# Fitting a helical minibinder to the protease Prp

The surface covered by this minibinder was a stretch of β-strands and neighbouring loops on Prp, a ribosomal processing cysteine protease from Enterocloster. It offered aliphatic and aromatic side chains bordered by charged ones. All structures described here were predicted, and all outcomes were computed from them rather than measured.

Target sequence: MTKVNMLFDKGYVKITMKGHAGFAERNNLPEGHDIVCAAISILGQTLVQRLLTLAEEKKILLSLNRYEAGNIDAHAVVKQSHIEEVEATLETIRAGYSMLENEYPDYIKLGVLETKNRM

Starting binder: NNLANLSKKEKEKYIREMLKEIAKEGDEEARIFLQAIIKLLEEGEIEEAWRTLMYYLERKRDAQ

In silico complex, binder last:
């Protein structure tokens, strides 16, 4: 099972992804035919690429502690003038993971986004 | 509160003093904010460093 946690709280971002989907193994499919793993991976790569672009544009200060196969550990501090843009971007990726969790609940768990009310 | 009327120099001094306190906290969030504020200071973005510090202190208070 892959666990994805996406926290966005105004000016703070914390994203972790850990574990293997294991869909191909449980369904007796060849290695490289894990469609759930592939979908999780492209969403994760898209997310990291977007964070890197935001950091290059100086909209966030990114700490990418881990980025490798099946593992993401990223933190960012968001400049106050860019909070809405970053929030919208992250919610788009979260929607993709939510769709996967609904279709493949045994293979991916999307962590609760613990956000405080906006002030 | 006197913090609302500080000059850029006074803000920078306060930020640097607070960085010492944040460094003692030892948790992951404190480390991430410490790194961000230091980088903003290195880039000369004193006002953004100030806003970032104020946001961090707000987060810490609300977590209590």

The binder's second helix lay across the target's Tyr12, Leu61, His75 and Val77, while its third helix reached the target's Asp9, Gly11, Lys79 and Gln80. Each trial changed the best design so far, called the incumbent, and was judged against it.

## Trial 1: R51H + R59H + D62Q

According to the model, these changes likely diminished binding. In the binder's third helix, Arg59 had formed a salt bridge with target Asp9 and rested against target Tyr12, whereas the shorter histidine scarcely reached either. Binder His51 gained a hydrogen bond to target Gln80, and position 62 remained peripheral. The lost salt bridge was a plausible cause, though not an isolated one.

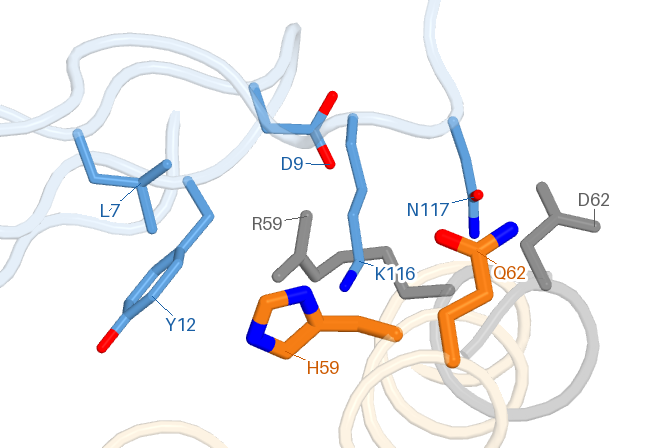
R59H and D62Q with target Asp9, Tyr12, Lys116 and Asn117, showing old side chains in gray, new ones in orange and target residues in blue. Dashes in these pictures mark polar contacts in a single prediction; the description keeps to bonds found in a majority of the models.

## Trial 2: Q35T + E48Y + R59F

The predicted effect on binding was strongly negative. The variant could not be placed reliably on Prp, so its contacts were unknown. Binder Gln35 had only grazed target Ser63, but binder Glu48 had engaged target Lys79 and the Gln80 backbone, and phenylalanine could not supply the charge of binder Arg59.

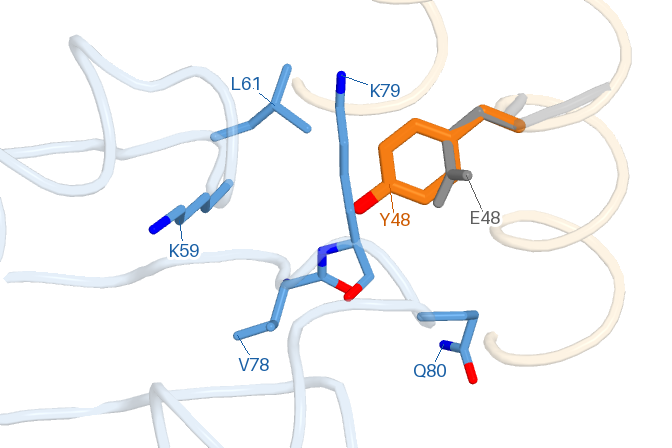
E48Y, overlaid on the earlier design's pose, with target Leu61, Lys79 and Gln80.

## Trial 3: R31L + R51S + A63W

Relative to the incumbent, this set made a far poorer predicted binder, with no dependable binding geometry. Of the replaced binder residues, only Arg51 had held a steady contact, with target Gln80. Shortening it may have mattered, as may the new hydrophobic groups away from the interface.

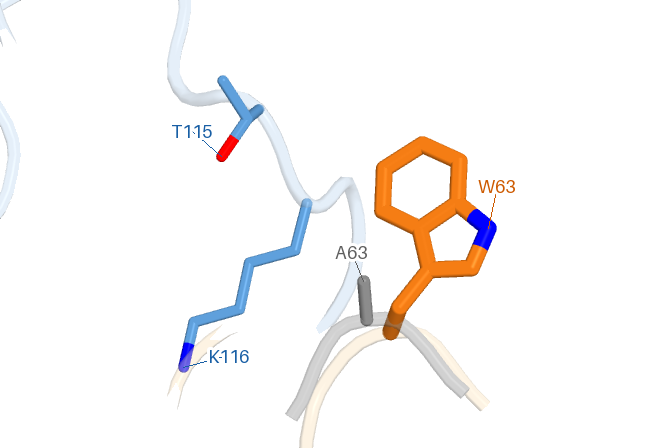
A63W with target Thr115 and Lys116.

## Trial 4: E29V

Carrying E29V, the modelled complex appeared less stable than the incumbent. Glu29, in the binder's second helix, had leaned against target Tyr12, and with valine the binder's placement became uncertain. A short, β-branched side chain may have suited both that contact and the helix poorly.

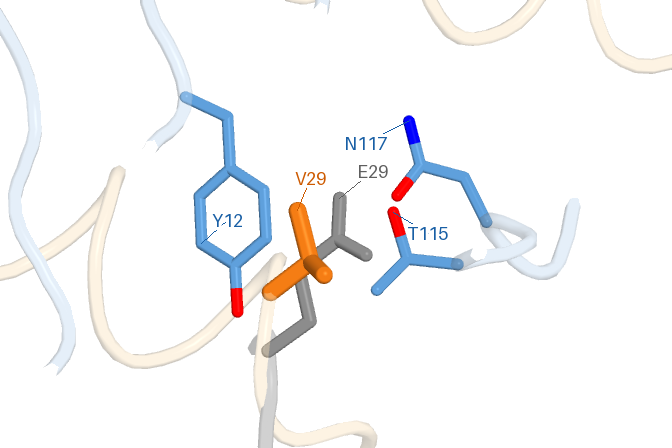
E29V with target Tyr12, Thr115 and Asn117.

## Trial 5: E29K

This charge reversal lowered predicted affinity. The binder's lysine kept the contact with target Tyr12 and added a salt bridge to target Asp9, while binder Arg59 lost its hold on that tyrosine. The new charge may have disturbed the arginine, but the contacts did not fully explain why glutamate outperformed both replacements.

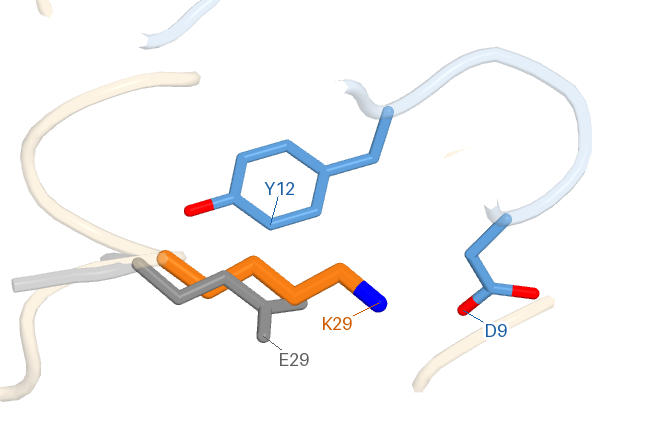
E29K with target Asp9 and Tyr12.

## Trial 6: A36E + E58Q + R59M

By the model's account, these changes likely weakened binding greatly, and no trustworthy arrangement emerged. Binder Ala36 had faced target Leu61 and Val77, a nonpolar setting ill suited to a carboxylate. Methionine also removed the charge that had paired with target Asp9. Either could have been responsible, while binder Glu58 had made no steady contact.

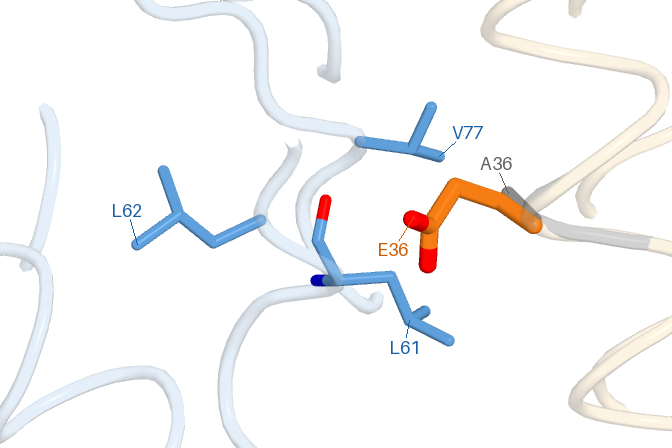
A36E, overlaid on the earlier design's pose, with target Leu61, Leu62 and Val77.

## Trial 7: Y55F + E58L + D62G

The computed effect on binding was about neutral. Binder Tyr55 had hydrogen-bonded to the target backbone at Asp9 and Gly11. Phenylalanine gave up those bonds but lay along the target from Asp9 to Tyr12, suggesting that packing could stand in for the hydroxyl. Binder positions 58 and 62 stayed marginal, and the starting design remained the incumbent.

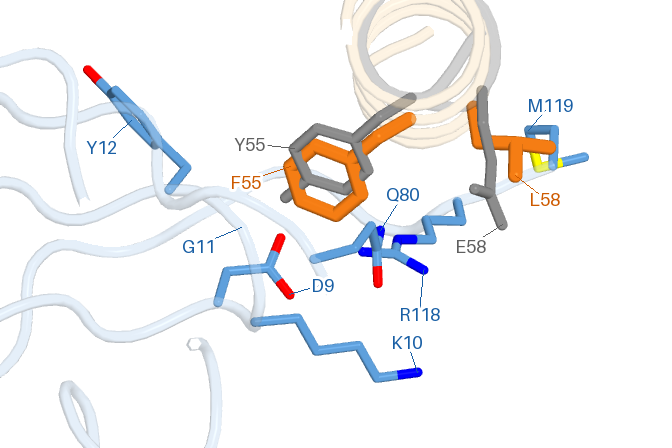
Y55F and E58L with target Asp9, Lys10, Gly11 and Tyr12.

## Trial 8: L40F + E48D + R51Y

Compared with the incumbent, this combination made a better predicted binder. Binder Phe40 kept leucine's contact with target Leu61 and extended to target Val77 and Lys79, while binder Asp48 preserved glutamate's interactions. Binder Tyr51 still met target Gln80, but also reached target Ile83 and Lys10, hydrogen-bonding to the latter's backbone.

The two rings probably covered more of the surface, outweighing losses that included the hold of binder Glu28 on target His75. Their contributions were not separated, and all three changes were carried forward.

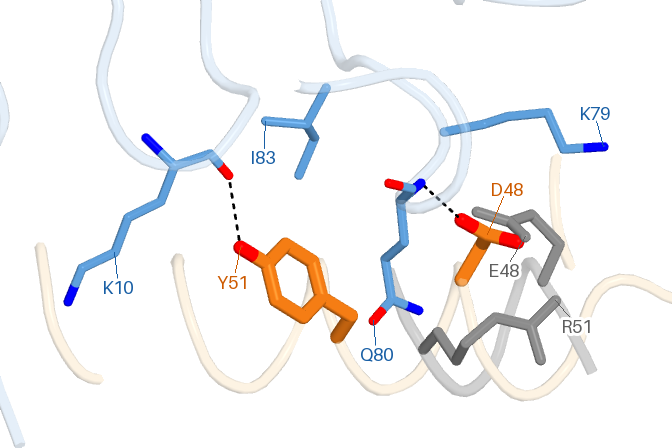
E48D and R51Y with target Lys10, Lys79, Gln80 and Ile83.

## Trial 9: A36F

With A36F, the modelled complex appeared far more stable than the incumbent. The binder's alanine had touched only target Val77, whereas the ring spread over two target strands, from Leu61 to Ser63 and from His75 to Val77. Burial of this largely nonpolar patch was the likely reason, and the variant became the incumbent.

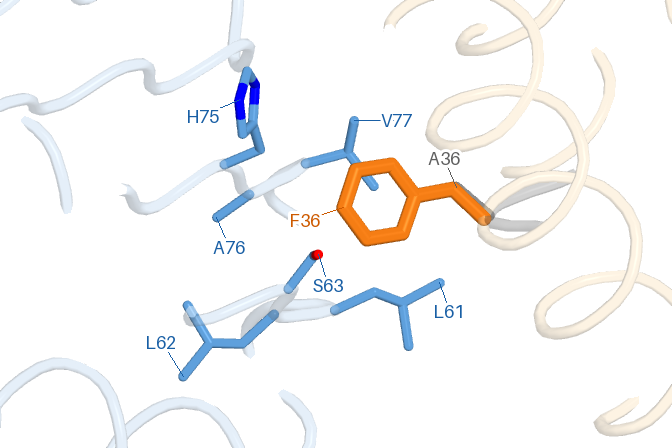
A36F with target Leu61, Ser63, His75 and Val77.

## Trial 10: F36A + K39V + Y55L

Together, these changes raised predicted affinity. Binder position 36 fell back to touching target Val77 alone. Binder Val39 met target Leu61 as lysine had, but without a charge, and binder Leu55 stayed against target Lys10 and Tyr12 while surrendering a hydrogen bond to target Asp9. Binder Glu28 and Glu29 regained contact with target His75 and Tyr12, respectively.

Because phenylalanine alone had helped, the gain probably came from K39V, Y55L or both, perhaps by letting the helices settle differently. Phe36 was never tested alongside them. This variant became the incumbent.

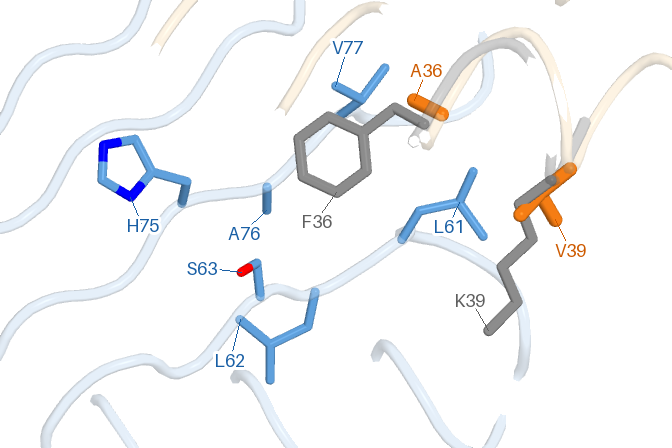
F36A and K39V with target Leu61, Ser63, His75 and Val77.

## Trial 11: R59N

The model indicated that R59N likely diminished binding sharply. Asparagine hardly reached target Asp9 or Tyr12, and binder Glu28 lost its hydrogen bond to target His75. This single change isolated the importance of binder Arg59, whose length and charge apparently let it lie against a ring while pairing with a carboxylate.

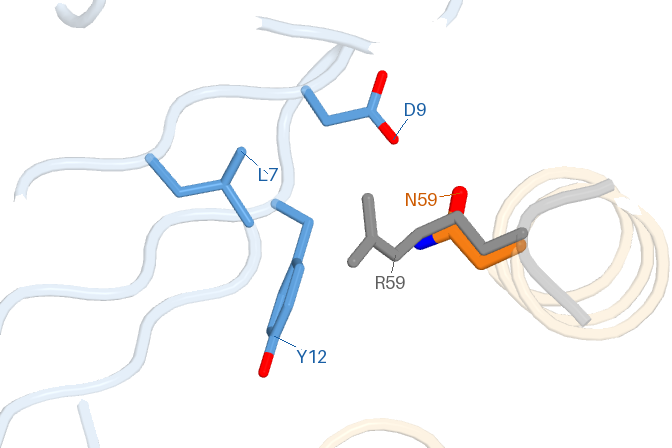
R59N with target Leu7, Asp9 and Tyr12.

## Trial 12: E28N

The predicted effect of E28N was roughly neutral, and the incumbent stood. Binder Glu28 had hydrogen-bonded to target His75 but sat near the like charge of target Asp73. Asparagine gave up both the bond and the repulsion, which may have cancelled out.

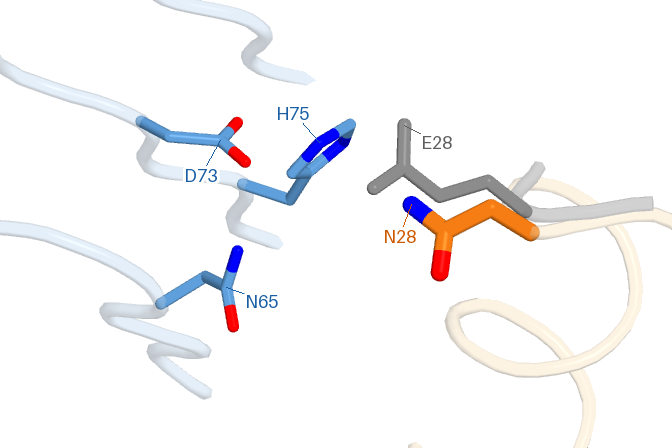
E28N with target Asn65, Asp73 and His75.

## Trial 13: E28D + F33Y + L55E

Against the incumbent, these changes made a poorer predicted binder. Binder Asp28 touched target His75 without the hydrogen bond, and binder Tyr33 added a contact with target Val77. Binder Glu55 left target Tyr12 and bonded to the backbone of target Gly11. Meanwhile, binder residues 47, 48 and 51 lost their hydrogen bonds to target Gln80 and Lys10, suggesting a less well seated third helix.

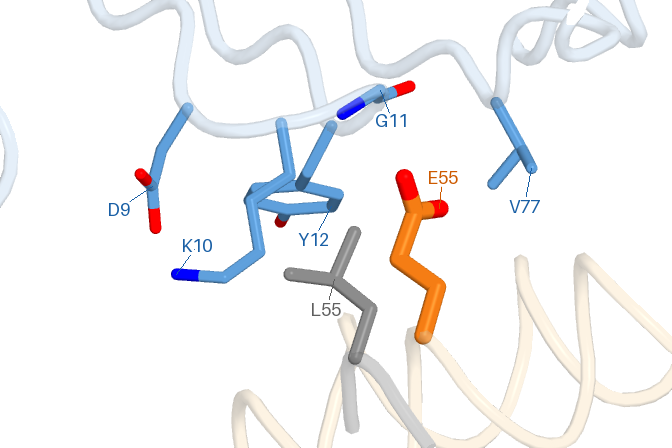
L55E with target Lys10, Gly11 and Tyr12.

## Trial 14: F33D + A36Y + E47R

Bearing these changes, the modelled complex appeared far less stable than the incumbent. Binder Tyr36 covered much of the patch that phenylalanine had occupied, and binder Arg47 kept the backbone hydrogen bond to target Gln80. However, binder Asp33 nearly lost touch with target Tyr12, and binder Glu28 left target His75. Exchanging a ring for a charge at position 33 was a likely cost, though it was not tested alone.

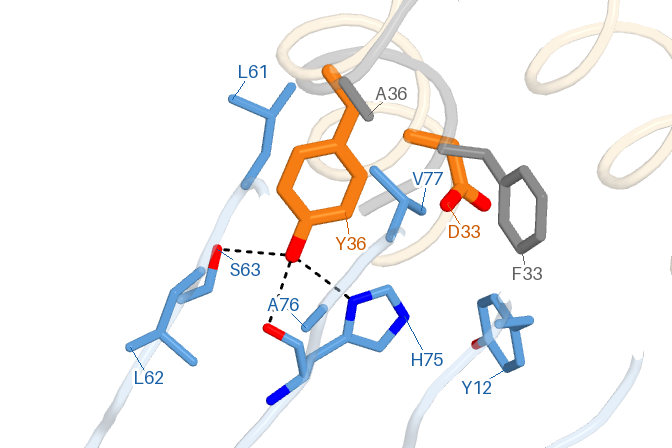
A36Y and F33D with target Tyr12, Leu61, His75 and Val77.

## Trial 15: E28Q + E29D + F33Y

This set lowered predicted affinity greatly. Binder Gln28 lost the hydrogen bond to target His75, while binder Tyr33 stayed against target Tyr12. Binder Asp29 gained a hydrogen bond to that tyrosine and a salt bridge to target Lys14, but the bridge between binder Arg59 and target Asp9 disappeared. As with E29K, new polar contacts may have come at the arginine's expense.

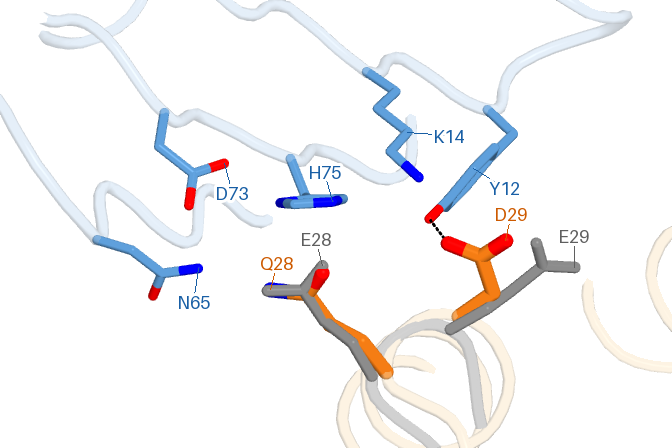
E28Q and E29D with target Tyr12, Lys14, Asp73 and His75.

## Trial 16: E28D + F40S + Y51M

Judging from the model, these changes likely diminished binding severely. Binder Ser40 lost target Leu61 and only brushed target Lys79. Binder Met51 kept target Gln80 but lost target Ile83 and the bond to the Lys10 backbone, and binder Asp28 made little contact. The result was consistent with a role for the two rings, without distinguishing between them.

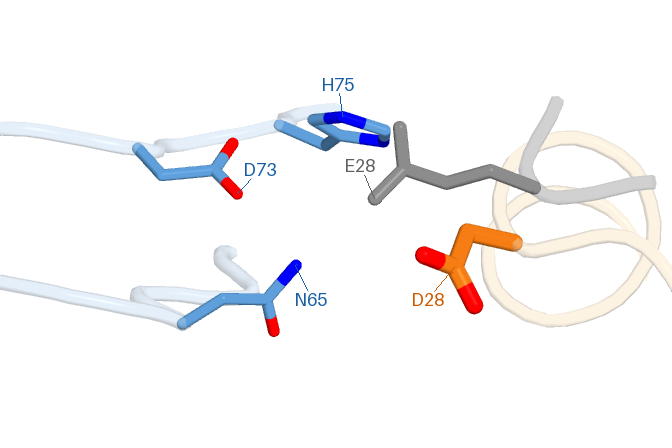
E28D with target Asn65, Asp73 and His75.

## The resulting design

The best design overall came from trial 10 and differed from the start by K39V + L40F + E48D + R51Y + Y55L. It was predicted to bind far better than the starting binder, and its interface was modelled with confidence.

Final binder: NNLANLSKKEKEKYIREMLKEIAKEGDEEARIFLQAIIVFLEEGEIEDAWYTLMLYLERKRDAQ

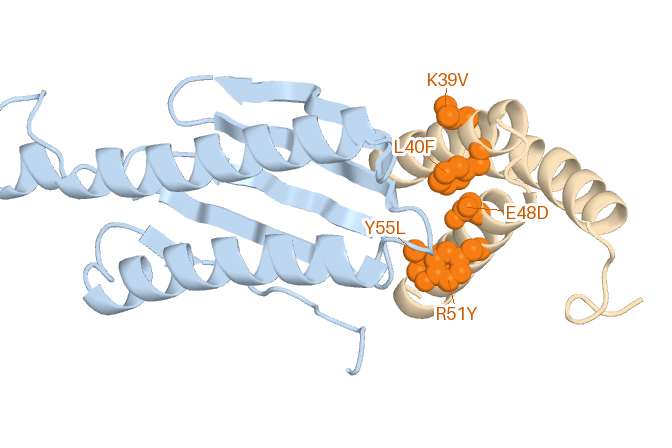
The whole final complex, with the target in pale blue, the binder in pale orange and side chains that differ from the start as orange spheres.

## What Prp asked of a binder

The predictions favored arginine at binder position 59, spanning target Asp9 and Tyr12, and every variant that replaced it fared worse. They also favored nonpolar cover for the strands: binder Phe33 and Leu55 against target Tyr12, and binder Val39 and Phe40 against target Leu61. At the loops, binder Tyr51 linked target Lys10 to Gln80 and Ile83, while binder residues 47 and 48 hydrogen-bonded to that glutamine. Apart from Arg59, these preferences rested on grouped changes.

Binder position 36 suited a nonpolar residue, with phenylalanine strongly favored in one background and alanine sufficient in the best design. Position 29 did best as glutamate, whereas position 28 tolerated asparagine.

The predictions disfavored variants that put carboxylates at binder positions 33, 36 or 55, or that removed the rings at 40 and 51. New salt bridges brought no predicted benefit when Arg59 lost either of its partners.